Target, anti-sigma factor antagonist: MTMLPPAHLRLTTVDTEDTVRIELDGELDYETADSLLTAVTDLLAARPRLHNLHLHCAGLDNVDSMGLSVLLMIRRRTDQAGVRLHLDDRTTTLERLLTITGSLEYLTTSPTGTANSSPGTGEDPRTSGEAMTARPTGPDSTT

Starting minibinder: MNKKEVIAKILAYFLKYIIKYRGSMSYEEMKEIFRRKFEEMYGEDISEEELEEFVKPMYDFANQ

Predicted complex (target, then binder):
């Protein structure tokens, strides 16, 4: 029975061994986005061995461009810390924003594809641009 | 309109353009466009520190 008003943004943190889940409820906009950035920044500093950060987005109905900018900042900071970012249960509004801006893949997939992005593992040699170049047949026309 | 609202609107403008110009804009070009939009909409210069804070994540996204 949480009596928090839905006026802006409520953050509920569930902390487990090597994973933290932050439940987002409300709006992530120019007035609230700093609260999320601060919470994540503090969390990463307090947990240098964290492996996964889950932002649970089911209650997040409005994200403006400042909110998106903070998500990009978080992606950058979790990557630098070797933490895998997850945007769970994204709303239709959030999905559309990420799609329109072209940031969906960047924010929702690991460029390395594994949890082994240790601190300082930099980018893969194939960071992007592999969209539709693959041929439907195998490596060669194996006749 | 307060400073944060102006920044949010410039970010909206910028992030829409990033789809169209992925990787074709230098960091200094992004900063200059952001600064000009900020002065146009707010009437004052943005500090270099704030400018870099908002532009770096967008640049890294666009040029990863």
């Amino acid at each position: 029975m949480t009596m928090l008003p839905p006026a802006h943004l409520r953050l509920t943190t569930v902390d487990t061994e090597d994973t933290v889940r932050i439940e987002l409820d409300g709006e992530l906009d120019y007035e609230t986005a700093d609260s999320l950035l601060t919470a994540v920044t503090d969390l990463l500093a307090a947990r240098p061995r964290l492996h996964n950060l889950h932002l649970h987005c089911a209650g997040l109905d409005n994200v403006d461009s400042m909110g998106l900018s903070v998500l990009l900042m978080i992606r950058r900071r979790t990557d630098q810390a070797g933490v895998r970012l997850h945007l769970d249960d994204r709303t239709t509004t959030l999905e559309r924003l990420l799609t329109i801006t072209g940031s969906l893949e960047y924010l929702t997939t690991s460029p390395t594809g594994t949890a082994n992005s240790s601190p300082g593992t930099g980018e893969d040699p194939r960071t992007s641009g592999e969209a539709m170049t693959a041929r439907p047949t195998g490596p060669d026309s194996t006749t | 309109m307060n400073k944060k609202e102006v920044i949010a609107k410039i970010l909206a403008y910028f992030l829409k353009y990033i789809i169209k110009y992925r990787g074709s804009m230098s960091y200094e070009e992004m900063k200059e466009i952001f600064r000009r939009k900020f002065e146009e909409m707010y009437g004052e210069d943005i500090s270099e520190e704030e400018l870099e804070e908002f532009v770096k994540p967008m640049y890294d996204f666009a040029n990863q």

All structures and effects of sequence changes were computed predictions, not measurements.

## Variant 1

Lysine 4, in the binder's first helix, lay against target Tyr30 and was changed to isoleucine. With this change, the binder was predicted to bind far worse than the starting sequence, which remained the working design. No reliable binding pose emerged. A short, branched side chain may have been unable to lie along the tyrosine ring as flexible lysine did.

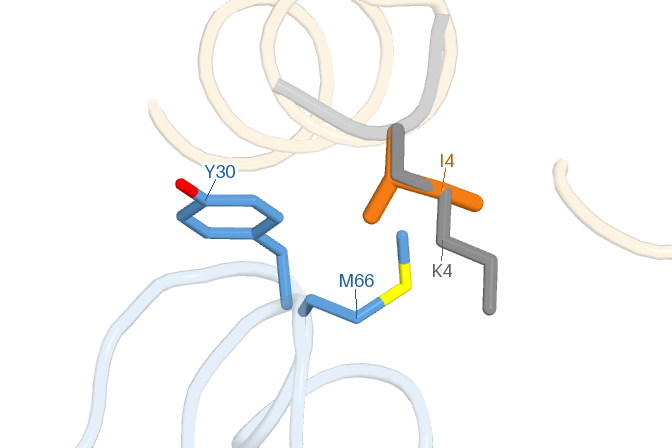
Lysine 4 (gray) to isoleucine (orange), overlaid on the earlier pose, with target Tyr30 and Met66 in blue. Throughout, dashed lines are the polar contacts of just the one model drawn; the description keeps to bonds found in a majority of the models.

## Variant 2

The change was leucine 15 to alanine, at a first-helix position touching target Leu68. The predicted result was a large loss of binding relative to the working design. The binder could not be placed with confidence, possibly because a methyl group was too small to maintain the hydrophobic contact.

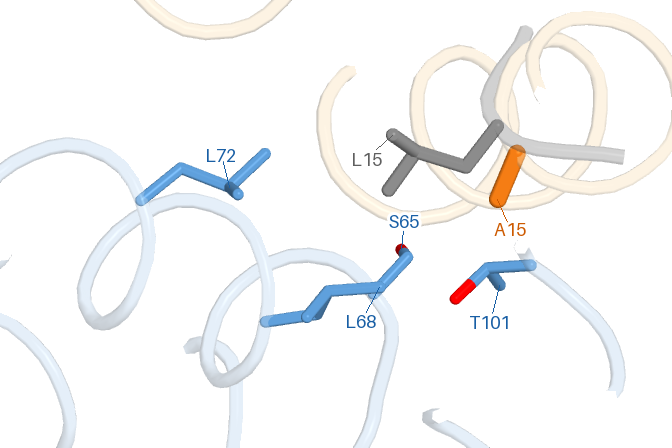
Leucine 15 to alanine, overlaid on the earlier pose, with target Ser65, Leu68, Leu72 and Thr101.

## Variant 3

Leucine 11 to lysine was combined with phenylalanine 54 to leucine. From the first helix, Leu11 had contacted target Ser65, Met66 and Ser69; from the third, Phe54 had met target Met66 and Met73. The pair was expected to weaken binding greatly, and the modelled arrangement was uncertain. A buried charge or lost aromatic packing could have contributed, but neither change was tested alone.

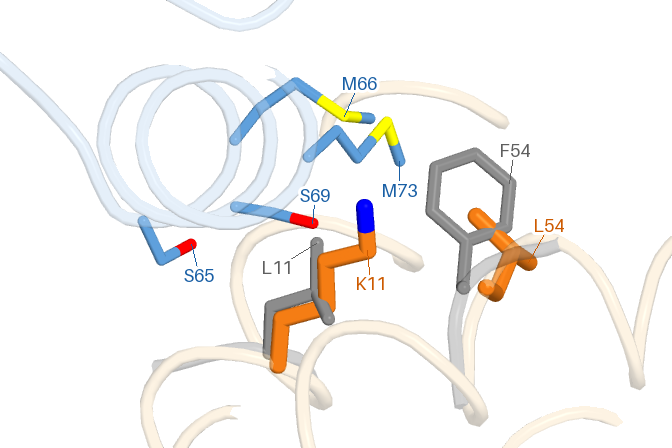
Leucine 11 to lysine and phenylalanine 54 to leucine, overlaid on the earlier pose, with target Ser65, Met66, Ser69 and Met73.

## Variant 4

Phenylalanine 54 to methionine replaced the ring resting on target Met66 and Met73. This change hurt predicted binding and left the pose unresolved. Because methionine is also hydrophobic, the result suggested that the target's methionines preferred a broad, rigid aromatic face.

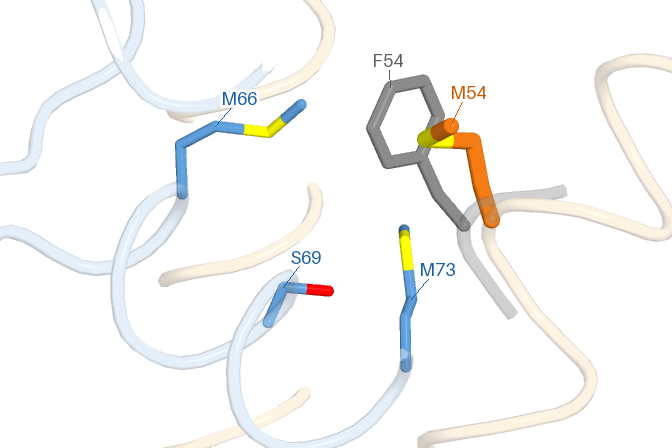
Phenylalanine 54 to methionine, with target Met66, Ser69 and Met73.

## Variant 5

Leucine 11 to asparagine altered the side chain covering target Ser65, Met66 and Ser69. In the modelled complex, this variant bound less favorably than the working design and had no dependable orientation. Asparagine is close to leucine in size, so the loss of nonpolar surface was the likely cause.

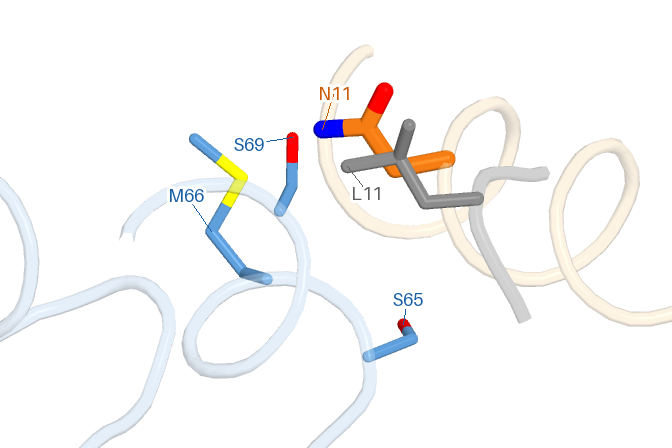
Leucine 11 to asparagine, with target Ser65, Met66 and Ser69.

## Variant 6

Leucine 11 to tyrosine put an aromatic residue at the same contact with target Ser65, Met66 and Ser69. Compared with the working design, the variant was predicted to bind far more weakly. Its contacts could not be assigned, but the ring may have been too bulky for the space leucine filled.

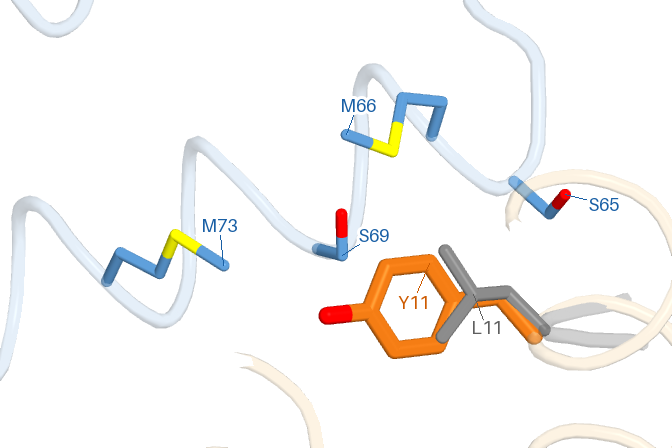
Leucine 11 to tyrosine, with target Ser65, Met66, Ser69 and Met73.

## Variant 7

Methionine 58, in the third helix, only grazed target Leu72 and was changed to arginine. With this change, the binder was expected to bind far worse. No convincing pose was found. Arginine probably brought a charge too near the hydrophobic center of the interface, where shedding its surrounding water would be costly.

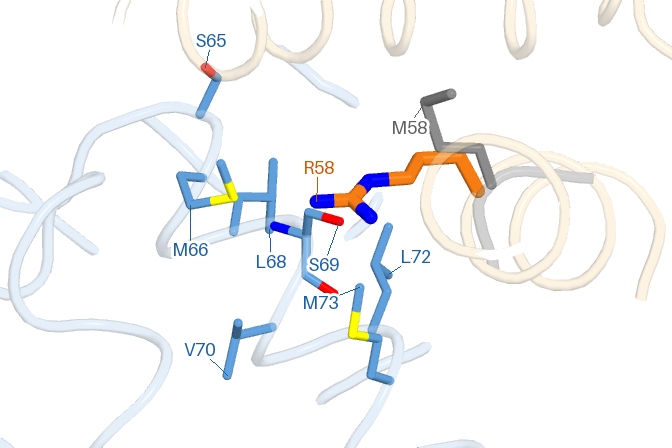
Methionine 58 to arginine, overlaid on the earlier pose, with target residues including Met66, Leu68, Ser69, Leu72 and Met73.

## Variant 8

Aspartate 60 to asparagine altered a third-helix residue that lay against target Arg76 and formed a salt bridge with it. The computed result was a large loss of binding relative to the working design, with no well-defined complex. Asparagine keeps aspartate's shape but lacks its charge, which pointed to the salt bridge as an important anchor.

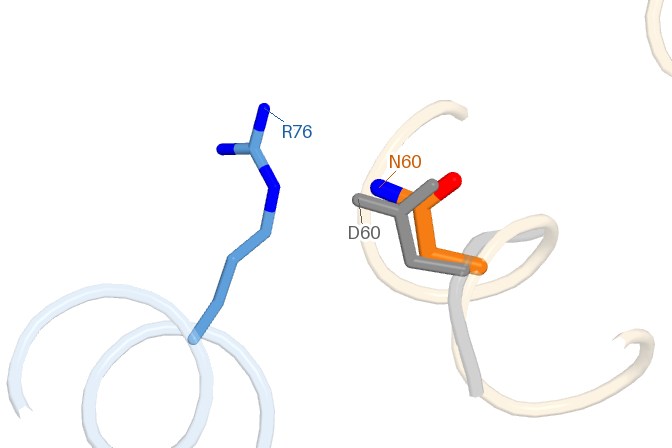
Aspartate 60 to asparagine, overlaid on the earlier pose, with target Arg76.

## Variant 9

Proline 57 to alanine accompanied aspartate 60 to asparagine. Pro57, also in the third helix, had touched target Leu72 and Met73, while Asp60 had paired with target Arg76. Together the changes were predicted to weaken binding greatly, and the binder's placement was uncertain. The change at position 60 had caused a large loss alone, so the role of proline remained unknown.

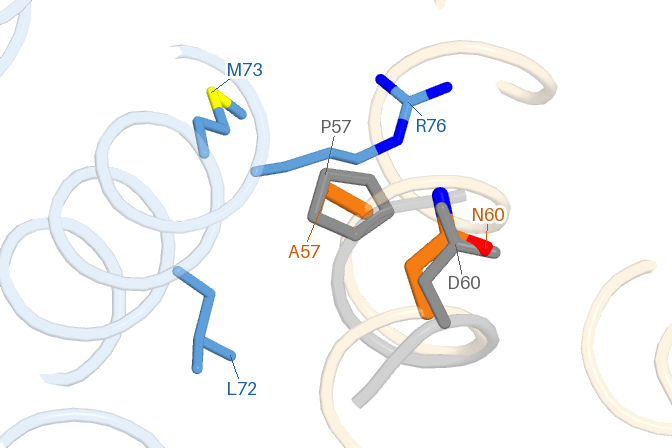
Proline 57 to alanine and aspartate 60 to asparagine, overlaid on the earlier pose, with target Leu72, Met73 and Arg76.

## Variant 10

Leucine 11 to aspartate introduced an acid at the position facing target Ser65, Met66 and Ser69. It severely hurt predicted binding and gave no trustworthy pose. Taken with the other replacements here, this suggested a snug site that tolerated neither a buried polar group nor extra bulk. The starting sequence was still the working design.

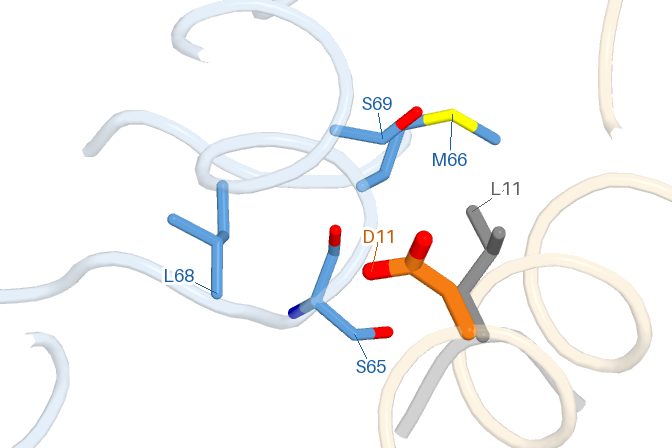
Leucine 11 to aspartate, overlaid on the earlier pose, with target Ser65, Met66, Leu68 and Ser69.

## Variant 11

Alanine 8 to glutamate was paired with glutamine 64 to asparagine. Binder Ala8, in the first helix, had made a backbone hydrogen bond to target Ser65, and the binder's terminal Gln64 had rested on target Tyr106. As modelled, the variant bound more favorably than the working design, and both changes were carried forward.

The pose shifted. Binder Asn64 retained the Tyr106 contact, while Glu8 sat near the like charge of target Asp64. Binder Lys4 gained packing and a salt bridge with target Glu31, Ile7 moved from target Met66 to Tyr30, and binder Glu5 left Tyr30. The new salt bridge may have outweighed the repulsion, although neither change could be credited individually.

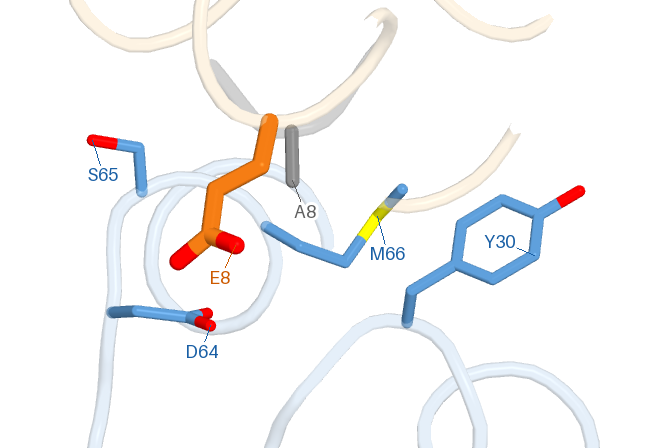
Alanine 8 to glutamate, with target Tyr30, Asp64, Ser65 and Met66.

## Variant 12

Methionine 58 to leucine replaced a residue that by now had no consistent target contact. Against the working design, the variant was predicted to bind more tightly, and the change was kept. Leu58 only brushed target Leu72, too little to explain the gain clearly. Uncharged, unlike arginine, and less flexible than methionine, it may have steadied the nearby hydrophobic packing.

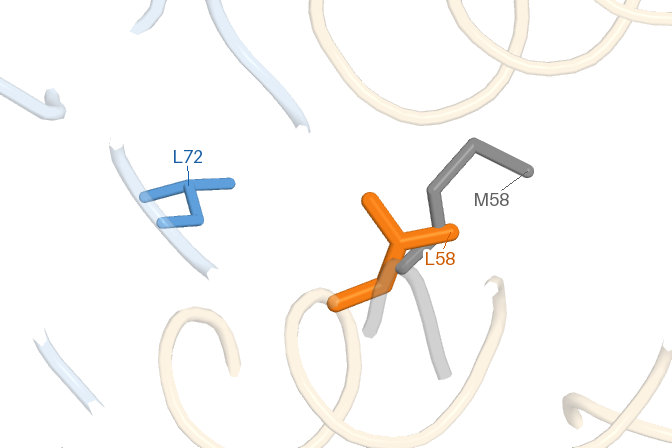
Methionine 58 to leucine, with target Leu72.

## Variant 13

Methionine 1, at the binder's amino terminus, made no persistent contact with the target and was changed to serine. With this change, the binder was predicted to bind better, and it became the working design.

Ser1 did not engage the target either. Elsewhere, binder Glu5 and Glu8 came against target Tyr30, binder Ile7 regained target Met66, and the salt bridge from binder Lys4 to target Glu31 disappeared. That bridge therefore seemed dispensable, but the contacts did not reveal how serine produced these adjustments.

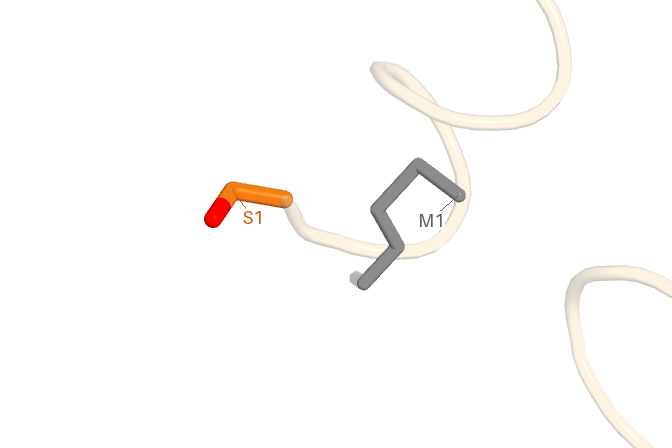
Methionine 1 to serine, with the earlier binder overlaid on the new pose and no target residue near enough to draw.

## Variant 14

Serine 1 to tyrosine enlarged the same terminal residue, which lacked a stable partner on the target. The predicted result was a loss of binding relative to the working design, so serine stayed. Tyr1 likewise formed no lasting target contact, leaving the difference unexplained.

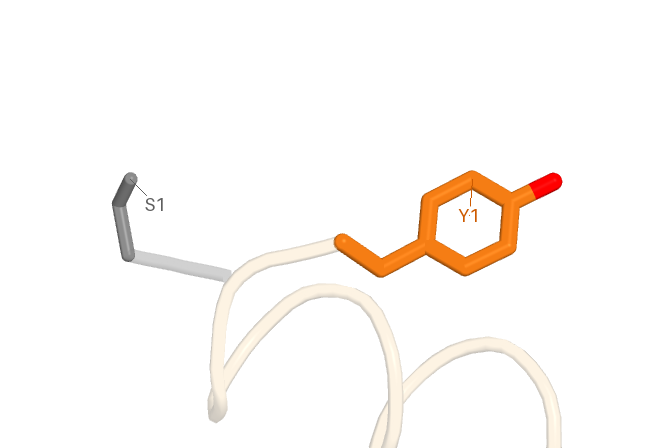
Serine 1 to tyrosine, with the earlier binder overlaid on the new pose and no target residue near enough to draw.

## Variant 15

Leucine 15 to methionine and aspartate 60 to proline altered the partners of target Leu68 and Arg76, respectively. The combination was expected to weaken binding greatly and was not retained. No reliable complex formed in the prediction. Proline removed the acidic group and may have distorted the third helix, but its effect could not be separated from that of methionine.

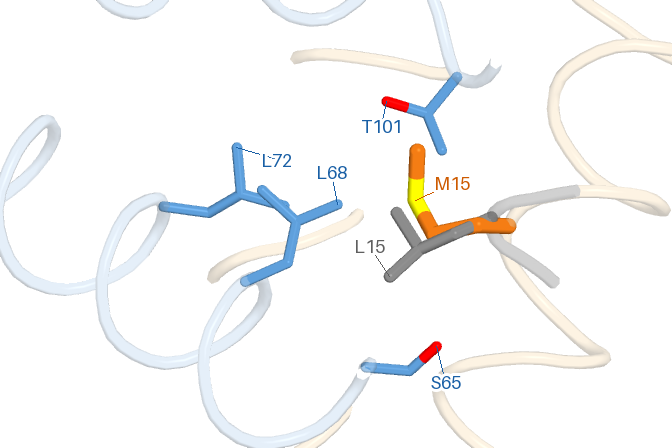
Leucine 15 to methionine, overlaid on the earlier pose, with target Ser65, Leu68, Leu72 and Thr101.

## Variant 16

Glutamate 53 to glutamine neutralized a third-helix residue in marginal contact with target Met73. The change severely hurt predicted binding and was set aside. Gln53 actually lay more fully against Met73, so the contacts did not account for the loss. The negative charge may have mattered indirectly.

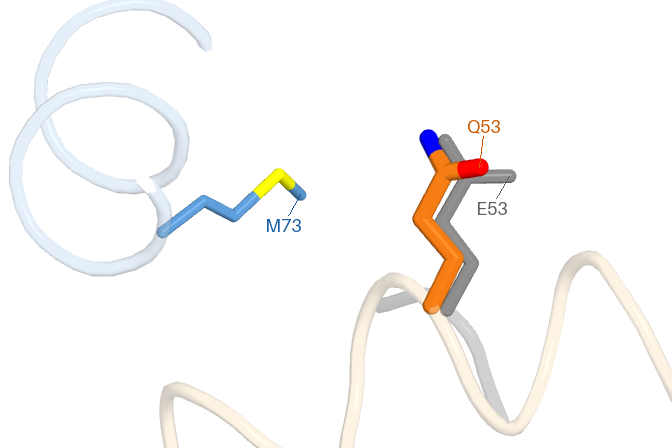
Glutamate 53 to glutamine, with target Met73.

## Final design and target preferences

The best design was variant 13, which carried methionine 1 to serine, alanine 8 to glutamate, methionine 58 to leucine and glutamine 64 to asparagine. It was predicted to bind far better than the starting sequence, through a confidently modelled interface.

Final sequence: SNKKEVIEKILAYFLKYIIKYRGSMSYEEMKEIFRRKFEEMYGEDISEEELEEFVKPLYDFANN

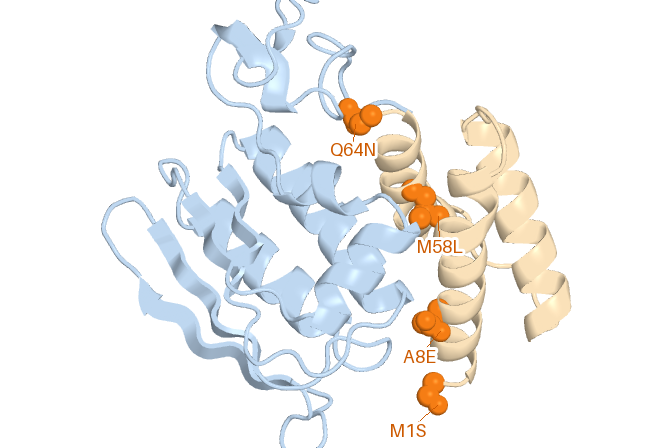
The final complex, with the target in pale blue, the binder in pale orange and side chains that differ from the start as orange spheres.

The predictions favored a closely fitted hydrophobic surface over the target's helical stretch from Ser65 to Met73. On the binder, this meant leucines at positions 11 and 15, an aromatic ring at 54 and leucine at 58. Binder Ile7 and Pro57 extended this surface, as did Phe61, which met target Leu72, Gly102, Ser103 and Tyr106, although none of the three was varied alone.

Around that center, the predictions favored aspartate at binder position 60 to pair with target Arg76, lysine at 4 against target Tyr30, and glutamate at 53. Binder Glu8 and Lys20 made hydrogen bonds to the backbone of target Ser65 and Ile100, respectively, and binder Asn64 touched target Tyr106, but their individual value was not established. Away from the interface, serine was preferred at position 1.

The changes to avoid, by these predictions, were polar or bulky residues at binder position 11, shortening at 15, loss of the ring at 54, arginine at 58, isoleucine at 4, and removal of the negative charge at 53 or 60.